# Side-chain changes in a nanobody designed against a bacterial YdhG-like domain-containing protein

Target, a YdhG-like domain-containing protein: MQNVNFSSVGEFLDYLPDNERKIVEILRHIVQDSIPDVKEKLSYNVPYFSRYYRICFIWPAAVPWGKVKLNGVQLGFCNGYLLQDEDDYLEKGNRKQVYSKTFHSVKEIDEALIRSFIYEAVAVDEALHQEKRKTKS

Starting nanobody (the binder), numbered sequentially along the chain: QVQLQESGGGLVQAGGSLRLSCAASGSQFKSYFMGWYRQAPGKLRELVAAILGDDDEMYADSVKGRFTISRDNAKNTVYLQMNSLKAEDTAVYYCNALAIVGGVFGFYWGQGTQVTVSS

Computed backbone of the complex, before any changes:
Amino acid sequence: MQNVNFSSVGEFLDYLPDNERKIVEILRHIVQDSIPDVKEKLSYNVPYFSRYYRICFIWPAAVPWGKVKLNGVQLGFCNGYLLQDEDDYLEKGNRKQVYSKTFHSVKEIDEALIRSFIYEAVAVDEALHQEKRKTKS
Amino acid sequence: QVQLQESGGGLVQAGGSLRLSCAASGSQFKSYFMGWYRQAPGKLRELVAAILGDDDEMYADSVKGRFTISRDNAKNTVYLQMNSLKAEDTAVYYCNALAIVGGVFGFYWGQGTQVTVSS
Repeated sequence: MQNVNFSSVGEFLDYLPDNERKIVEILRHIVQDSIPDVKEKLSYNVPYFSRYYRICFIWPAAVPWGKVKLNGVQLGFCNGYLLQDEDDYLEKGNRKQVYSKTFHSVKEIDEALIRSFIYEAVAVDEALHQEKRKTKS
Repeated sequence: QVQLQESGGGLVQAGGSLRLSCAASGSQFKSYFMGWYRQAPGKLRELVAAILGDDDEMYADSVKGRFTISRDNAKNTVYLQMNSLKAEDTAVYYCNALAIVGGVFGFYWGQGTQVTVSS
């Protein structure tokens, strides 16, 4: 199934085709600049970003996701179902919680719009953390 | 229900300043995550600034260094100080709260206040 095992984000980036790497690098920059105290860690051979919980991930088609046929580069939101998306910008597919946007070129990246969704996702992450702390006290 | 009311918008020359205010209802204001969004004609609503936790402030790149978000919990009010205004800052500005009410996440919006920056 999965024939790759990256030990670093650098190895992950070096593996990618040029067009996917450019998209990933731009999305990584936007995510890391938008999330305060962000932690980046490879999970399933792709970068995941967290503060208290996992917030989002970047999944290029070059890295297999089981039998799922991917096209382009996904920016996925782990709690996407909680985000406000009045214009149906995010794609939910068959998933109940994870919503995403697929990019096929750098030109498709609207940085201001992406930052708005990331800020909502960060707010959701912190709200979930604060609610968990209240129930333990 | 969270109710939000913006004020402080208006017409201002480029390079000028405005201070927006947003009064929020509810006894749980301290627990709300407050933000300012804006929407120009023909565009989607976008984040301008937000407060996450006590000291975490987030800003859009286009406003960093010019805008400052702040909060007064005693007055249930969030502010947006806008300095060095540019024509591209022209938009309707919306106050936003993310709150958990009765265990349910909700996004609450004000009616909006127009900011027009003339060159």

All structures and shifts in binding described here are computed predictions, not measurements.

## 1. G53L

The starting design is the first reference. G53L adds a side chain in CDR2, where the glycine backbone hydrogen-bonds to target E126. Predicted binding stays about level, and the change is set aside. L53 only grazes E126 and the hydrogen bond disappears, while binder D54 gains a salt bridge to target R51 but nears the like-charged E126. These gains and losses may cancel.

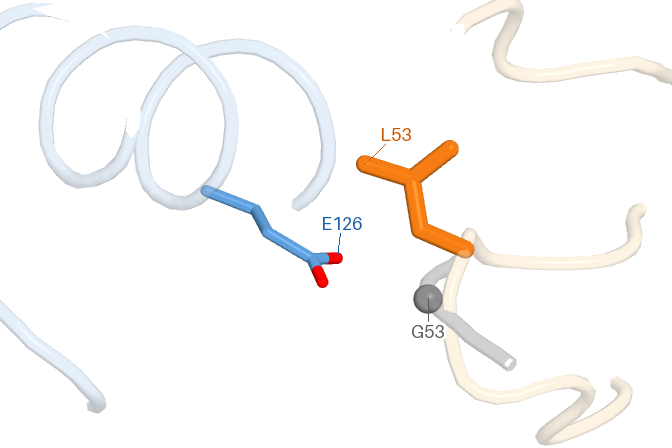
G53L beside target E126, with the old side chain in gray, the new one in orange and target residues in blue. The close-ups each come from a single predicted structure, whose polar contacts are dashed; only those that persist from model to model count as bonds in the text.

## 2. F107L

F107L replaces a CDR3 phenylalanine that rests against target Q84 and E120. The change is predicted to diminish binding and is dropped. The model cannot place this variant confidently, so its contacts are unknown. Leucine is still hydrophobic, which suggests that the site needs the size or flat face of an aromatic ring.

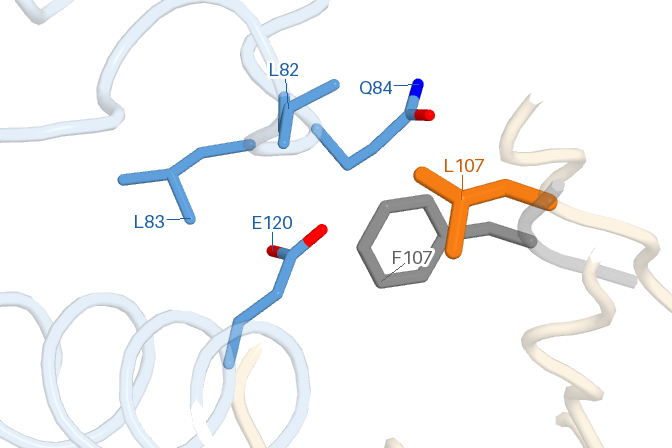
F107L with target L82, L83, Q84 and E120.

## 3. I100S

Also in CDR3, I100 lies against A127 and E131 in a helical part of the target. I100S is predicted to diminish binding, so isoleucine stays. No reliable arrangement of the complex emerges. Serine is plausibly too short to cover this surface.

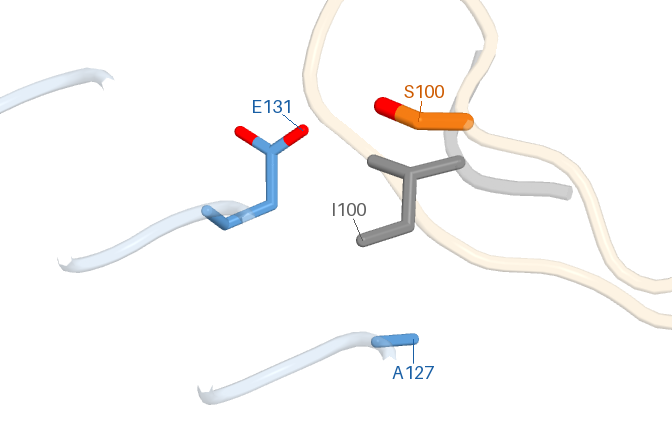
I100S with target A127 and E131.

## 4. L52H

L52H puts a polar ring in place of the CDR2 leucine that contacts target V122 and A123. The model predicts diminished binding, and the reference stands. The variant's position on the target is uncertain, but histidine is probably a poorer match than leucine for these small nonpolar side chains.

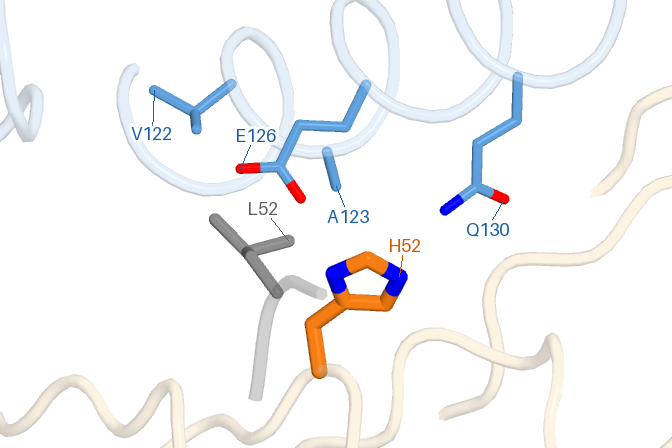
L52H with target V122, A123, E126 and Q130.

## 5. M58Q

M58, in CDR2, sits against target Y119 and V122. M58Q, which keeps a similar length but ends in an amide, is predicted to diminish binding and is not retained. There is no dependable model of the new contacts. A likely cost is shedding water from a polar group to place it on a hydrophobic patch.

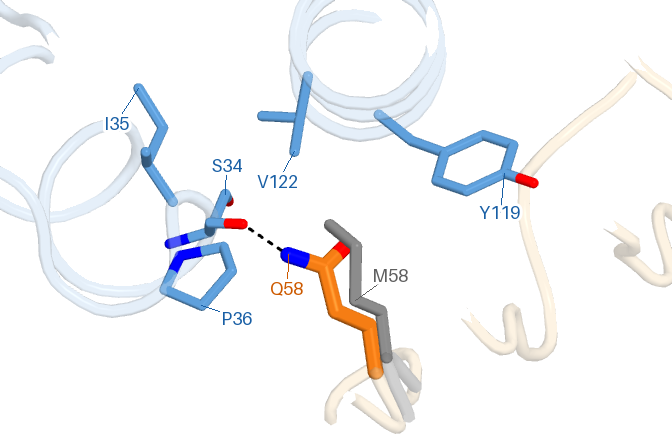
M58Q with target S34, I35, P36, Y119 and V122.

## 6. I100R

I100R brings a long, positively charged side chain to the CDR3 position touching target A127 and E131. Binding is predicted to be essentially unchanged, and the reference keeps isoleucine. R100 lies along E131 and forms a salt bridge with it, but no longer contacts A127. Binder G53 also loses its hydrogen bond to target E126, and binder F105 its contact with target L82. The charge pair seems only to offset these losses.

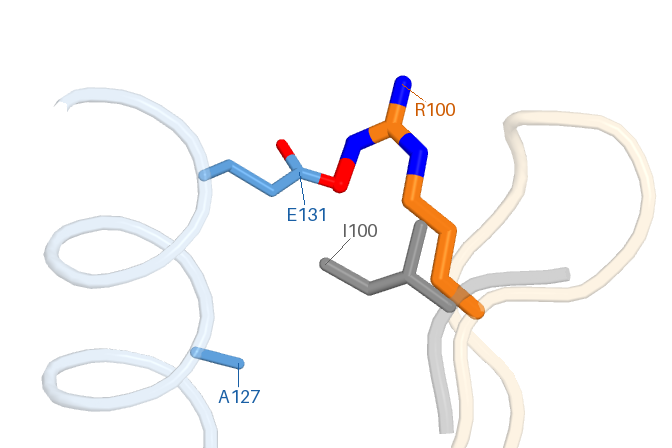
I100R with target A127 and E131.

## 7. F33W

F33W enlarges a CDR1 ring that lies across target A123, E126, A127 and Q130. Diminished binding is predicted, and phenylalanine remains. The model finds no convincing placement for the variant. Since the target's alanines let the binder approach closely, the bulkier indole may lack room.

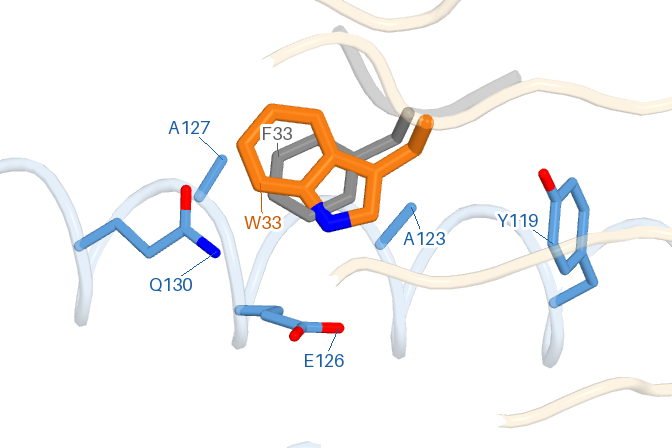
F33W with target Y119, A123, E126, A127 and Q130.

## 8. D56I

In CDR2, D56 forms a salt bridge with target R51 while lying near the acidic target residues D37 and E126. D56I is predicted to boost binding, and this variant becomes the reference. I56 makes only light contact with target P36, R51 and E126, and both the salt bridge and the hydrogen bond from binder G53 to E126 are lost. With so little new packing, relief of charge repulsion is the likeliest explanation.

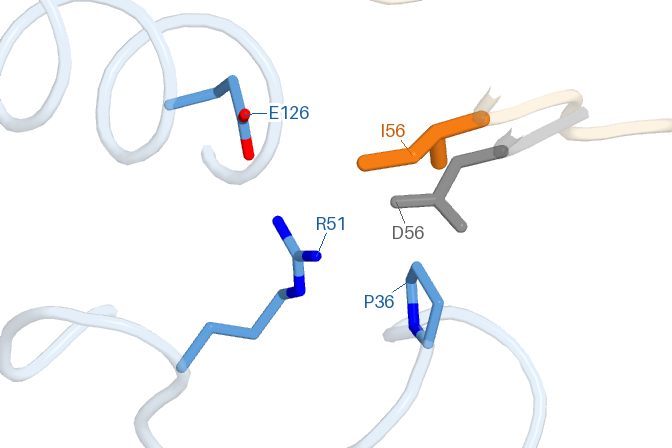
D56I with target P36, R51 and E126.

## 9. F107L

F107L is now made in the reference carrying I56, where the CDR3 ring still contacts target Q84 and E120. As in round 2, it is predicted to diminish binding and is discarded. The complex again cannot be modelled with confidence, so the apparent need for a large ring holds in both backgrounds.

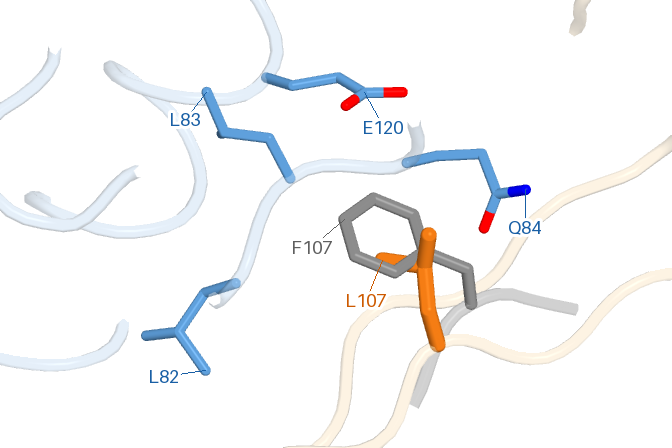
F107L in the I56 background, with target L82, L83, Q84 and E120.

## 10. S31Q

S31Q lengthens a CDR1 residue that has no consistent contact with the target. It is predicted to leave binding much as it was, and serine is kept. Q31 just brushes target K134, and such a glancing contact at the edge of the interface probably contributes little.

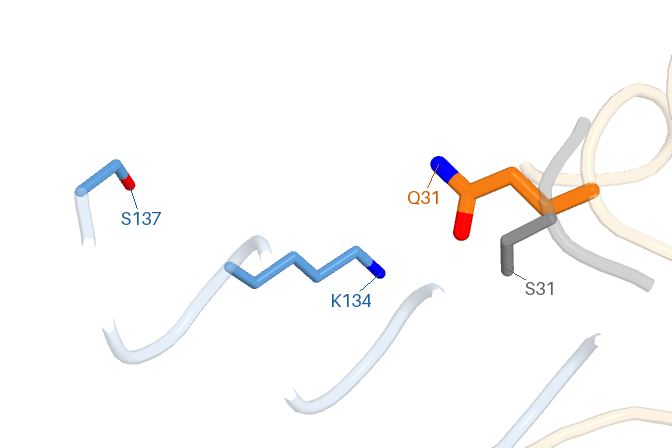
S31Q with target K134 and S137.

## 11. L52A

L52A trims the CDR2 leucine on target V122 and A123 to a methyl group. This is predicted to diminish binding, leaving the reference in place. A52 reaches neither residue and only skims target E126, while binder F33 loses contact with target Q130. Together with L52H, the result suggests that this position needs both nonpolar character and reach.

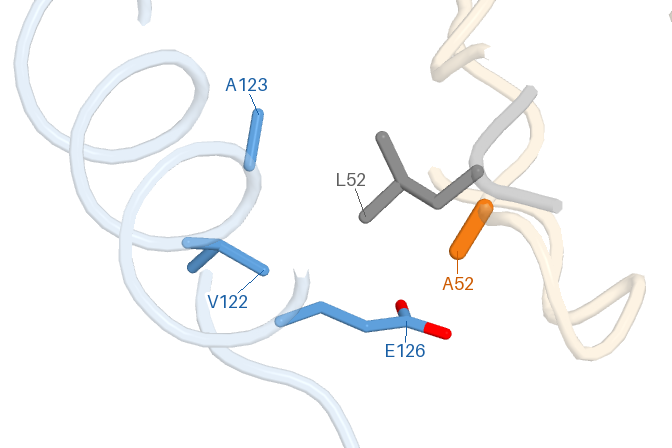
L52A with target V122, A123 and E126.

## 12. F105N

The CDR3 residue F105 covers a hydrophobic patch of target L82, V124, A127 and L128. For F105N the prediction is diminished binding, and the change is rejected. N105 hydrogen-bonds to the L82 backbone but gives up the packing. Elsewhere, binder Y37, A50 and L52 settle against target Y119, while the hydrogen bonds from binder Y37 to target E120 and from binder Y59 to Y119 break. The new polar contact apparently cannot replace the hydrophobic cover.

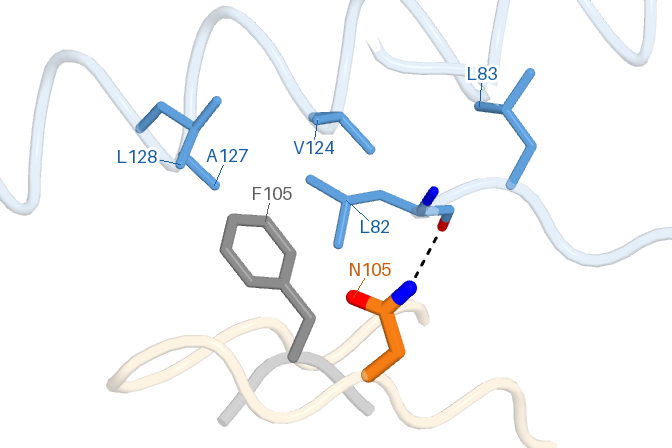
F105N with target L82, L83, V124, A127 and L128.

## 13. F105L

F105L places a smaller, aliphatic side chain at the same CDR3 position, facing target L82, V124, A127 and L128. Predicted binding holds roughly steady, and F105 stays in the reference. L105 keeps the contacts with V124 and L128, and binder L98 takes over from binder I100 at target A127. Comparison with F105N suggests that hydrophobicity matters more here than aromaticity.

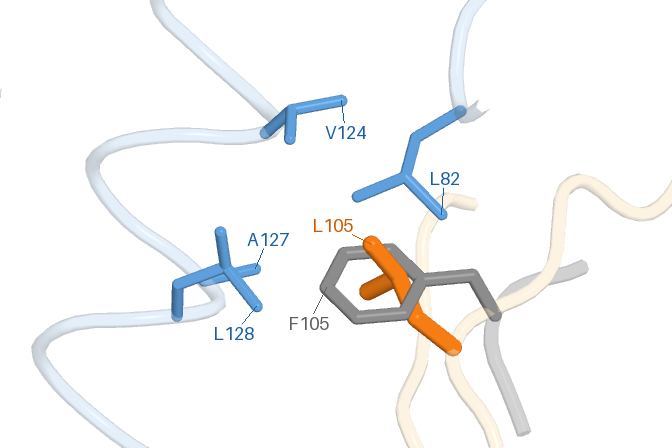
F105L with target L82, V124, A127 and L128.

## 14. L98M

L98M swaps a CDR3 leucine resting on target A123 for a longer, more flexible residue. The predicted effect on binding is negligible, so the change is not carried forward. M98 contacts target Y119 and E120 as well as A123, and binder Y37 and A50 also meet Y119. However, binder L52 leaves target V122 and A123, and binder Y59 loses its hydrogen bond to Y119. Packing appears to be redistributed without net gain.

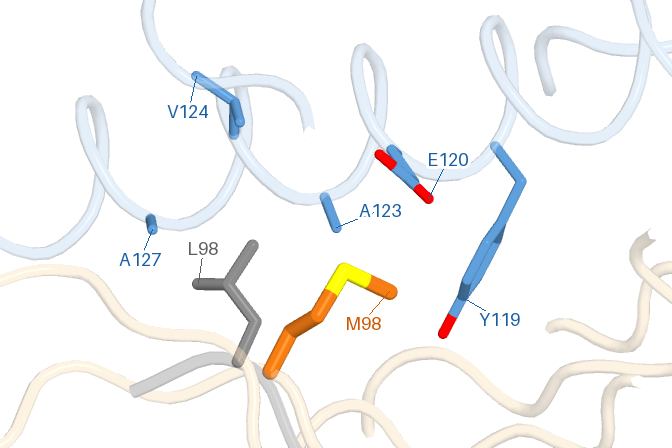
L98M with target Y119, E120, A123, V124 and A127.

## 15. Y59H

Y59H alters a CDR2 residue whose backbone hydrogen-bonds to target Y119. The model predicts comparable binding, and tyrosine is retained. H59 has no stable target contact; binder Y37 and A50 move against Y119, and binder L52 loses target V122. The hydrogen bond seems dispensable, perhaps because the new packing compensates.

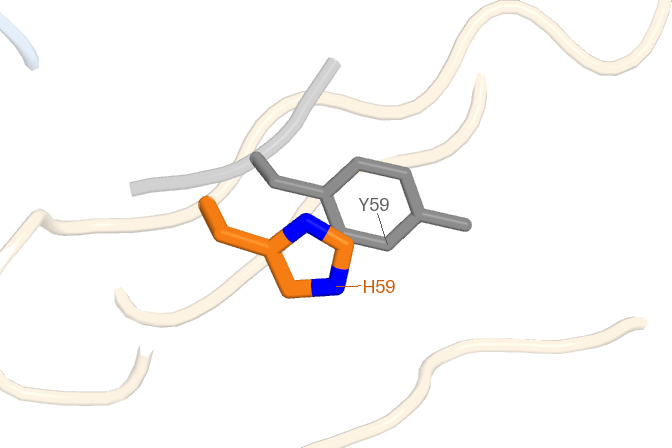
Y59H, with no target residue near enough to be drawn.

## 16. F107W

F107W puts a larger ring at the CDR3 position against target Q84 and E120. It is predicted to boost binding greatly and joins I56 in the new reference. W107 preserves both contacts and adds a hydrogen bond to the backbone of target L82, presumably through the indole NH that phenylalanine lacks.

Other loops adjust too. Binder F33 leaves target E126, A127 and Q130, binder Y32 takes up the latter two, and binder D54 forms a salt bridge with target R51. The gain probably reflects a broad ring anchored by a hydrogen bond, although these rearrangements may contribute.

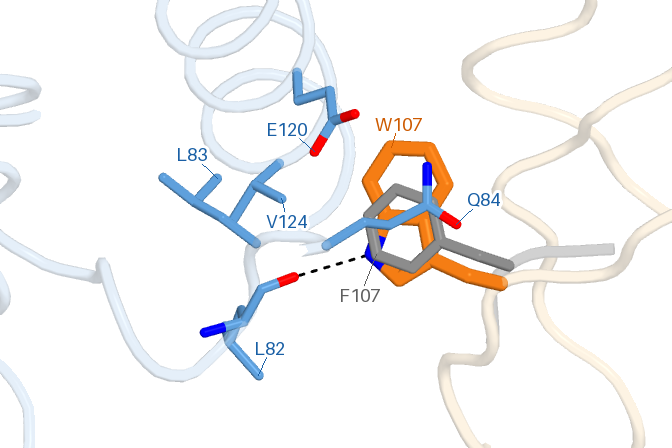
F107W with target L82, L83, Q84, E120 and V124.

## 17. Y32S

In the current reference, Y32 of CDR1 lies on target E126, A127 and Q130 and hydrogen-bonds to target E131. Y32S is predicted to make little difference to binding and is not adopted. S32 still contacts E126 and A127 and hydrogen-bonds to the backbone of target A123. Binder L52 gains target E126 and binder F105 gains target V124, while the salt bridge from binder D54 to target R51 is lost. The new contacts may make up for the missing ring.

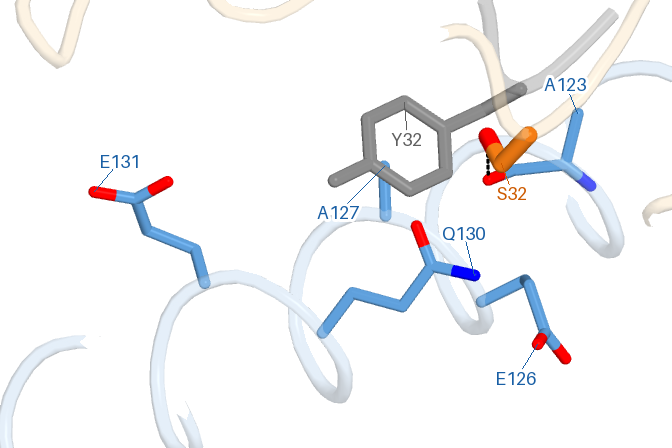
Y32S with target A123, E126, A127, Q130 and E131.

## 18. M58V

M58V shortens the CDR2 methionine, which now contacts target Y119, to a branched side chain. The change is predicted to boost binding and enters the reference. V58 stays against Y119, and binder F33 now reaches that ring too. Unlike glutamine in round 5, valine keeps the site nonpolar, and its compact, less flexible shape may allow closer packing around Y119.

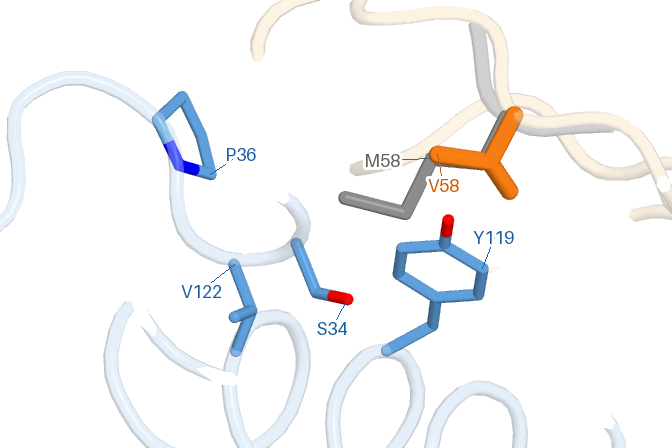
M58V with target S34, P36, Y119 and V122.

## The resulting design and the target's preferences

The best design carries D56I, F107W and M58V. Its interface is modelled with confidence, and it is predicted to bind far better than the starting nanobody.

Final sequence: QVQLQESGGGLVQAGGSLRLSCAASGSQFKSYFMGWYRQAPGKLRELVAAILGDDIEVYADSVKGRFTISRDNAKNTVYLQMNSLKAEDTAVYYCNALAIVGGVFGWYWGQGTQVTVSS

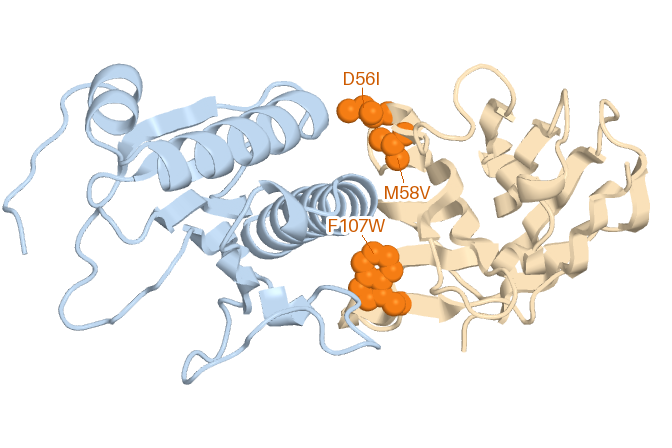
The final complex, with the target in pale blue, the binder in pale orange and side chains that differ from the start as orange spheres.

The predictions favor nonpolar cover of the target's helical surface from Y119 to L128, anchored at the neighboring L82 and Q84. The strongest preference is for tryptophan at binder position 107, which packs against target Q84 and E120 and hydrogen-bonds to the L82 backbone. Binder Y37, R45, N96 and W109 add polar contacts to target E120, E86 and Q84, although no round tests their importance.

Along the helical surface, the favored binder residues are valine at 58 against target Y119, leucine at 52 against target V122, and phenylalanine at 33 against target Y119, E120 and A123. Phenylalanine or leucine suits binder position 105, near target L128, and leucine or methionine suits 98, on target A123. Binder position 100 appears to need enough length to reach target E131, whether from isoleucine or arginine. At binder position 56, uncharged isoleucine beside target P36 is preferred to aspartate, even at the cost of a salt bridge. The changes tried at binder positions 31, 32, 53 and 59 matter little.

The predictions argue against polar replacements at binder positions 52, 58 and 105, against the smaller side chains tried at 52, 100 and 107, against extra bulk at 33, and against negative charge at 56, near target D37 and E126.